# Reading a minibinder's interface with Plexin-A3, swap by swap

The starting design was a helical minibinder of 92 residues, and the prediction could not settle on how it sat against its target, an IPT/TIG domain of human Plexin-A3. All structures and binding effects described here came from computation rather than experiment.

Target sequence: PTFDQVSPSRGPASGGTRLTISGSSLDAGSRVTVTVRDSECQFVRRDAKAIVCISPLSTLGPSQAPITLAIDRANISSPGLIYTYT

Starting binder: HSKLLSKKEYIAFMAEKGRQMLAAVKAGDEKAAWAAADQLDEVMNSPDLPASVHEAFTKFAIKVYSNMGKHFNSGEPGEEKIQQAIDEVANA

Predicted structure:
Amino acid sequence: PTFDQVSPSRGPASGGTRLTISGSSLDAGSRVTVTVRDSECQFVRRDAKAIVCISPLSTLGPSQAPITLAIDRANISSPGLIYTYT
Amino acid sequence: HSKLLSKKEYIAFMAEKGRQMLAAVKAGDEKAAWAAADQLDEVMNSPDLPASVHEAFTKFAIKVYSNMGKHFNSGEPGEEKIQQAIDEVANA
């Protein structure tokens, strides 16, 4: 599995934005966890091309936050995707 | 003609979009359900949105969107949970 894009790439620091993370083979495994910096992005749905989740509150307020993805507790190599909290 | 909505108006818009999403779920129309979600997100991601409205929206969106996803992905009945979210925001 790989991921390479997040849309939108920015949103309110209070969270609540529905994010689409695009990539390949994203329907692999049994459990997916998306994390924005240190908080879980609440899972909505996924298929082979995308994972949809809802952005968490930013504990730092406006800031740039790395996106990480784990499938079955195994971290997927990140391309350095950043979500910008505004 | 107002470019800004009151808290009451934002809440009413959220509830209306929730009802549209619920109707789409009942009809099995996944495209319509997510189209309504997109329209709601466009409004609720405004940089001028009041913080209290955004907090209400975040709770609403988590409950509604996750239950829509469960419904369309696995056939789990999500209608009651979506209706509950609508009722909660309308009574807040």
């Amino acid at each position: 599995p790989t991921f390479d894009q997040v849309s939108p790439s920015r949103g309110p620091a209070s969270g609540g934005t529905r994010l689409t993370i695009s990539g390949s083979s994203l329907d692999a495994g049994s459990r997916v966890t998306v994390t924005v910096r240190d908080s879980e992005c609440q899972f909505v749905r996924r298929d082979a091309k995308a994972i949809v989740c809802i952005s968490p509150l930013s504990t730092l307020g406006p800031s740039q936050a790395p996106i990480t993805l784990a499938i079955d507790r195994a971290n997927i190599s990140s391309p350095g995707l950043i979500y910008t909290y505004t | 003609h107002s470019k800004l909505l009151s808290k009451k108006e934002y809440i009413a818009f959220m509830a209306e979009k929730g009802r549209q999403m619920l109707a789409a779920v009942k009809a099995g129309d996944e495209k319509a359900a997510w189209a309504a979600a997109d329209q709601l997100d466009e409004v609720m991601n405004s940089p001028d949105l009041p913080a209290s409205v955004h907090e209400a929206f975040t709770k609403f969106a988590i409950k509604v969107y996750s239950n829509m996803g469960k419904h369309f992905n696995s056939g789990e009945p999500g209608e009651e949970k979506i209706q509950q979210a609508i009722d909660e925001v309308a009574n807040a």

Each step made one or more swaps in the baseline, meaning the best design up to that point, and was ranked against it. Swaps were always in the binder, and residues of the target are identified as such.

## 1. W34->S + S66->W

With W34->S + S66->W, binding was predicted to be poorer than the baseline's. The first swap removed a large aromatic ring from helix 2, and the second put one on helix 3 in place of a small hydroxyl. Neither design could be placed reliably on the target, so contacts could not explain the difference. The starting design remained the baseline.

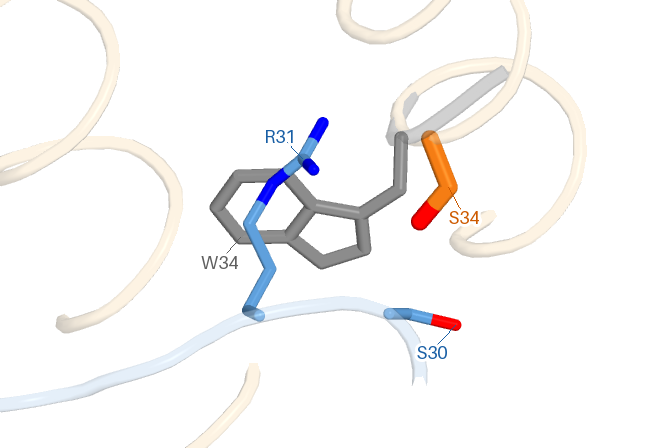
W34->S near target S30 and R31, with the old binder laid onto the new pose, the old side chain in gray, the new one in orange and target residues in blue. Here and below, any dashes link polar atoms that lie close in one sampled model; only those that persist from model to model count as bonds in the text.

## 2. H54->F + Y65->V

According to the prediction, H54->F + Y65->V made the binder worse at holding the target. Both swaps took hydrogen-bonding groups away from helix 3, and valine also gave up tyrosine's broad ring. The binder's position was still uncertain, leaving no dependable contacts to interpret. Neither swap was kept.

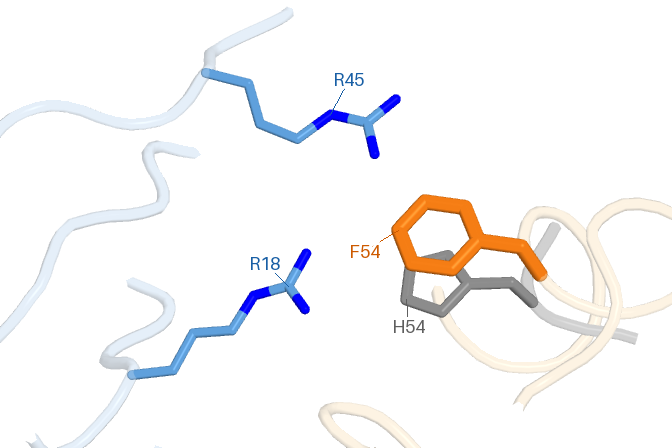
H54->F with target R18 and R45, the old binder superimposed on the new pose.

## 3. T58->R + N73->E

The T58->R + N73->E variant was expected to bind far more strongly than the baseline, and it took up a well-defined position on the target. On helix 3, the new R58 hydrogen-bonded to the backbone of target S14 and lay against target G15, G16 and L57. Farther along that helix, E73 only grazed target F43, V44, R45 and R46.

Glycines leave the main chain accessible, and arginine has the reach and the hydrogen-bond donors to use such a surface, where threonine may have fallen short. Glutamate may have added a favorable charge near the target's arginines. The contacts pointed toward R58, but the two swaps were not separated. Both entered the baseline.

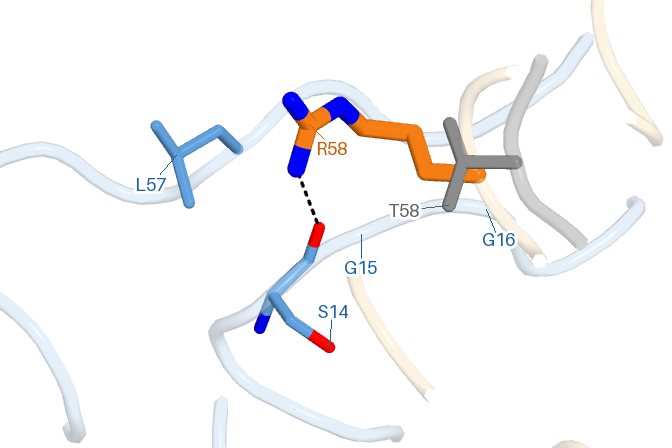
T58->R beside target S14, G15, G16 and L57.

## 4. D38->Y

For D38->Y, predicted affinity went sharply down. In the baseline, D38 on helix 2 formed a salt bridge with target R18, whereas tyrosine hardly reached that residue. Binder N45 gained packing against target P12, while binder W34 lost its packing with target R45, as did binder R58 with target L57.

Because this swap stood alone, it gave direct evidence about position 38. The likeliest reading was that target R18 needed a negative partner there, which a neutral ring could not supply. D38 stayed.

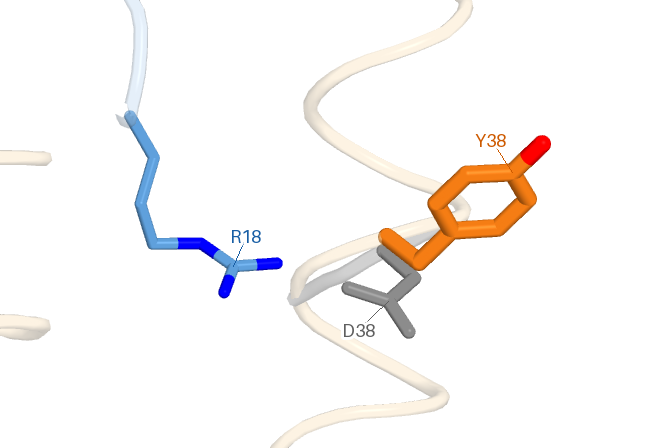
D38->Y next to target R18.

## 5. K70->S

With K70->S, modelled binding was comparable to the baseline's. Lysine and serine at this helix 3 position both merely brushed target V44, so there was apparently little to lose.

The packing of binder W34 with target R45 and of binder R58 with target L57 disappeared here too, without evident cost. That strengthened the inference that the salt bridge accounted for the drop in step 4. The swap was not carried forward.

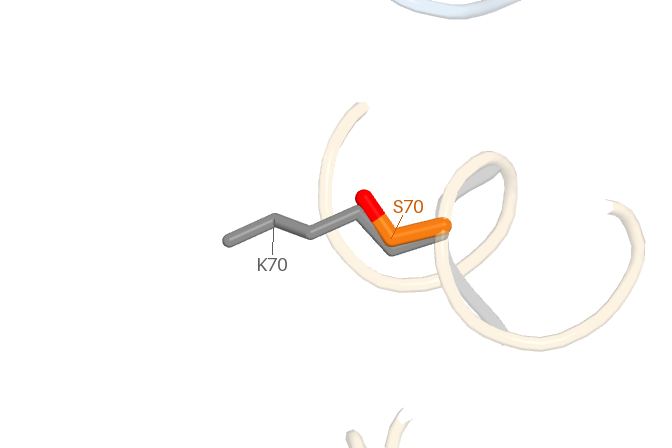
K70->S, with no target residue near enough to be drawn.

## 6. H54->R + G69->D

The prediction had H54->R + G69->D making the binder far worse at holding the target. Binder H54 had rested against target P12 and S14 and hydrogen-bonded to the latter, while G69, also on helix 3, had just skimmed target V44. After the swaps, the complex had no trustworthy arrangement.

Arginine may have been too long for histidine's place by the loop, or aspartate may have put an unwelcome charge beside a nonpolar valine. The pair could not distinguish these explanations, and the baseline stood.

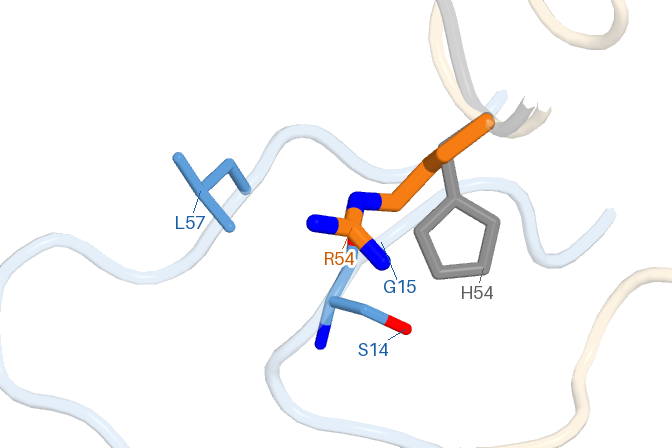
H54->R with target S14, G15 and L57, the old binder overlaid on the new pose.

## 7. D41->L + H54->Y

The D41->L + H54->Y variant was expected to bind much more weakly than the baseline, and its placement became uncertain. D41 on helix 2 had, like its neighbor D38, formed a salt bridge with target R18. Leucine is similarly branched but uncharged, so it could not preserve that pairing. At position 54, tyrosine brought a larger ring to the spot where histidine had fitted against target P12 and S14. Either change could have done the damage, and both were dropped.

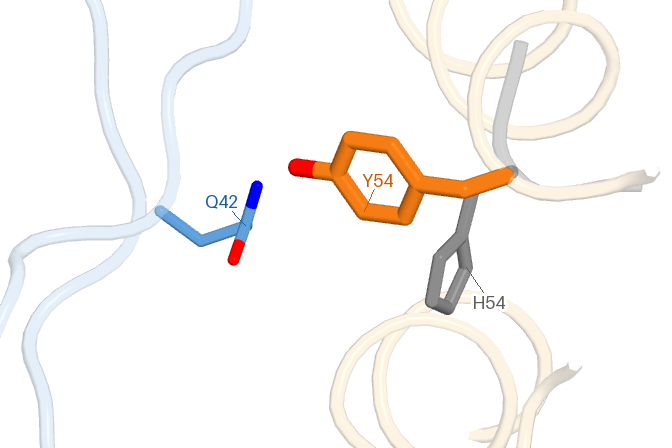
H54->Y with target Q42, the old binder laid over the new pose.

## 8. N91->A

Predicted affinity came out flat for N91->A. This position on helix 4 made no consistent contact with the target as either residue. Elsewhere, binder E73 settled against target R45, and binder H54 lost its hydrogen bond to target S14. Those shifts may have offset each other or simply mattered little. The baseline kept N91.

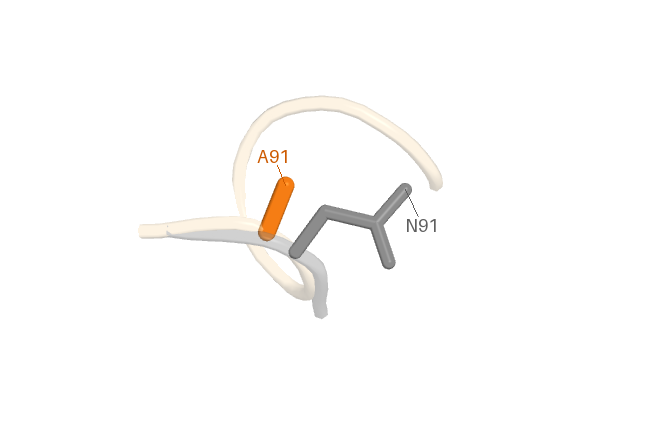
N91->A, with no target residue within drawing range.

## 9. Y65->E + E73->D

With Y65->E + E73->D, binding was predicted to be far poorer, and the binder no longer had a clear position. Its Y65 had lain across target R18, V44 and I54, whereas its E73 had made only glancing contact with target residues 43 to 46.

An acid near target R18 might look attractive, but valine and isoleucine offer a charge nothing in return for the water it must shed. Losing the ring was therefore the more plausible cause, although shortening E73 could have contributed. Neither swap was retained.

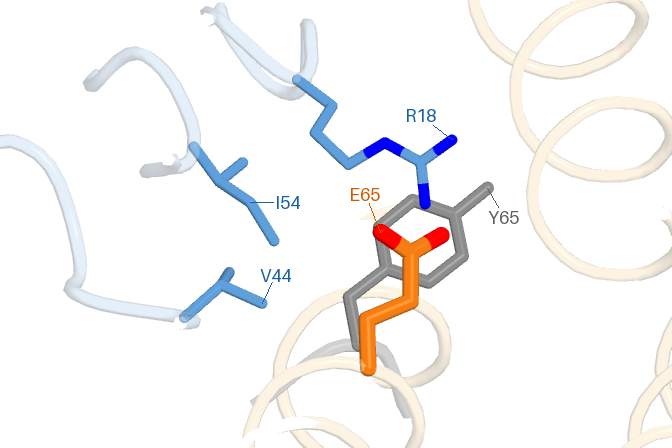
Y65->E with target R18, V44 and I54.

## 10. A61->T + S66->T

According to the prediction, A61->T + S66->T made the binder better at holding the target. On helix 3, A61 had only lightly touched target G16 and I54, and its replacement hydrogen-bonded to the backbone of target G16. Binder T66 kept serine's loose contact with target F43 and V44 and extended it to target Q42. Binder H54 stopped packing against target P12.

Threonine's hydroxyl probably suited the exposed backbone opposite position 61, and the extra methyl at 66 may have filled a little space. The gain belonged to the pair, and both joined the baseline.

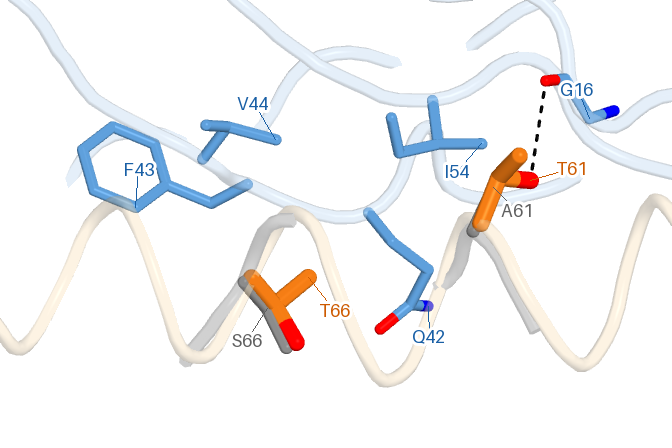
A61->T + S66->T with target G16, Q42, F43, V44 and I54.

## 11. I62->L + T66->V

The I62->L + T66->V variant was expected to bind more weakly than the new baseline. Locally, little changed: leucine met target Q42 and I54 as isoleucine had, and valine kept threonine's faint contacts while also grazing target I54.

Farther away, binder M44 gained packing with target G16, but binder N45, F57 and R58 lost theirs with target T17, G16 and L57, respectively. Even conservative swaps can alter how a helix sits, and that may have happened here, though the contacts gave no clear cause. The baseline was unchanged.

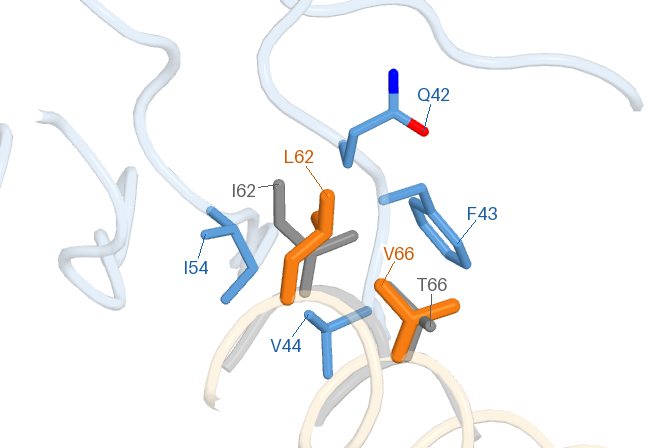
I62->L + T66->V facing target Q42, F43, V44 and I54.

## 12. F57->R

For F57->R, predicted affinity went up. The phenylalanine on helix 3 had leaned on target G16, while arginine hydrogen-bonded both to that residue's backbone and to target T17. In exchange, binder N45 gave up its hydrogen bond and packing with target T17.

This lone swap suggested that the polar groups along this stretch were better served by a donor than by a hydrophobic cover. R57 became part of the baseline.

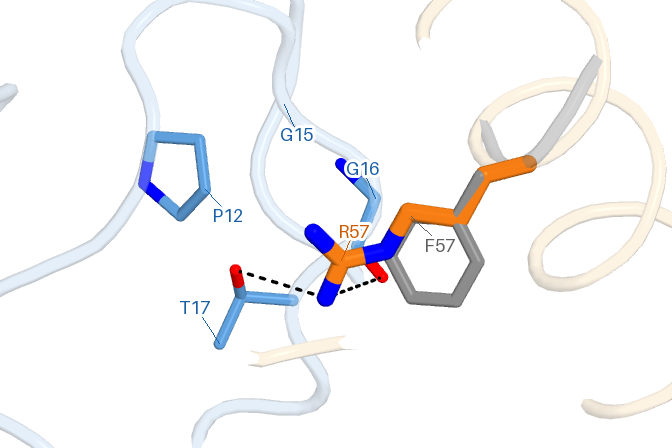
F57->R beside target P12, G15, G16 and T17.

## 13. H54->Q + Y65->F

With H54->Q + Y65->F, computed binding was slightly poorer. Glutamine still rested on target S14 but lacked histidine's hydrogen bond, and phenylalanine preserved tyrosine's packing with target R18 and I54. Binder A37 gained a backbone hydrogen bond to target R18, while binder R57 lost its bond to target T17.

Set beside step 9, the small penalty suggested that the ring at 65 mattered more than its hydroxyl. The lost hydrogen bonds may have explained the decline, though neither swap was isolated. Both were left behind.

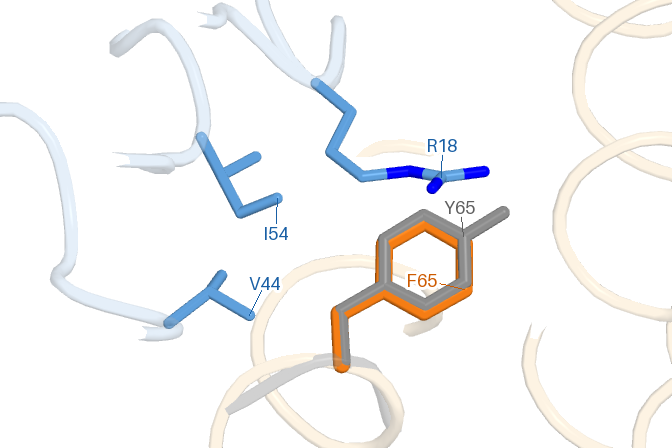
Y65->F against target R18, V44 and I54.

## 14. R58->N + T66->W

By the prediction, R58->N + T66->W left the binder far worse at holding the target, with no dependable placement. Binder R58 had bonded to the backbone of target S14 and stretched over target G15, G16 and L57, a span probably beyond asparagine. Binder T66, by now nestled against target Q42, became a much bulkier residue that may have crowded the strand.

Tryptophan at 66 had also accompanied the decline in step 1, but likewise with a partner, so blame remained shared. The baseline held.

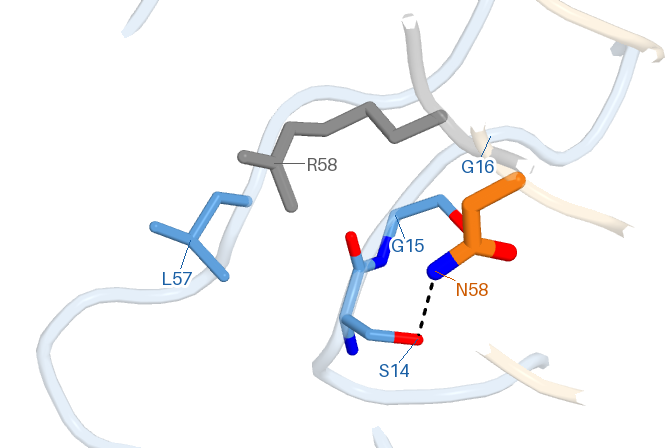
R58->N with target S14, G15, G16 and L57.

## 15. N45->Q + T61->Y

The N45->Q + T61->Y variant was expected to bind on par with the baseline. On helix 2, N45 had scarcely met target T17, whereas the longer glutamine packed against it and hydrogen-bonded to the backbone of target R18. Tyrosine at 61 traded threonine's bond to target G16 for packing with target R18 and I54.

Binder R57 gained a hydrogen bond to the backbone of target G15, while binder R58 and T66 lost packing with target L57 and Q42, respectively. Gains and losses seemed to balance, and the swaps were not adopted.

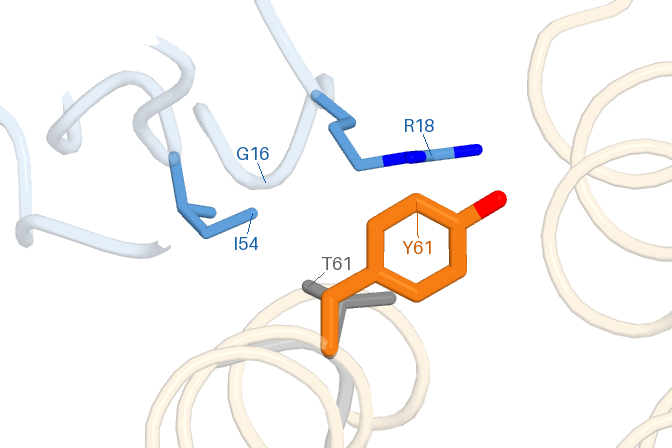
T61->Y near target G16, R18 and I54.

## The best design and what the target wants

The best design came from step 12 and carried F57->R + T58->R + A61->T + S66->T + N73->E. It ranked far above the start, with a confidently predicted interface formed by helices 2 and 3.

Final binder: HSKLLSKKEYIAFMAEKGRQMLAAVKAGDEKAAWAAADQLDEVMNSPDLPASVHEARRKFTIKVYTNMGKHFESGEPGEEKIQQAIDEVANA

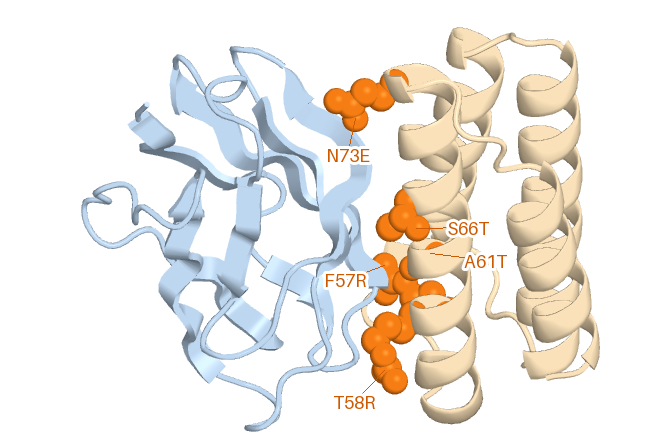
The whole final complex, with the target in pale blue, the binder in pale orange and side chains that differ from the start as orange spheres.

On helix 2, the predictions favored acids facing the target's arginines. Binder D38 and D41 formed salt bridges with target R18, and binder E30 with target R45, while binder W34 lay against both arginines and target V44. Of these positions, only 38 was tested alone.

On helix 3, they favored hydrogen-bonding side chains facing target S14 through T17: histidine at 54, long arginine donors at 57 and 58, and threonine at 61, where tyrosine was tolerated alongside N45->Q. Over the target's strands, they favored an aromatic ring at 65 against target R18 and I54, isoleucine at 62 against target Q42 and I54, and a compact threonine at 66. Binder positions 70 and 91 appeared to matter little.

The clearest thing to avoid was replacing the acid at 38. On the less direct evidence of paired swaps, the predictions also argued against removing the acid at 41, shortening R58, replacing H54, putting a charge at 65 or adding a bulky ring at 66.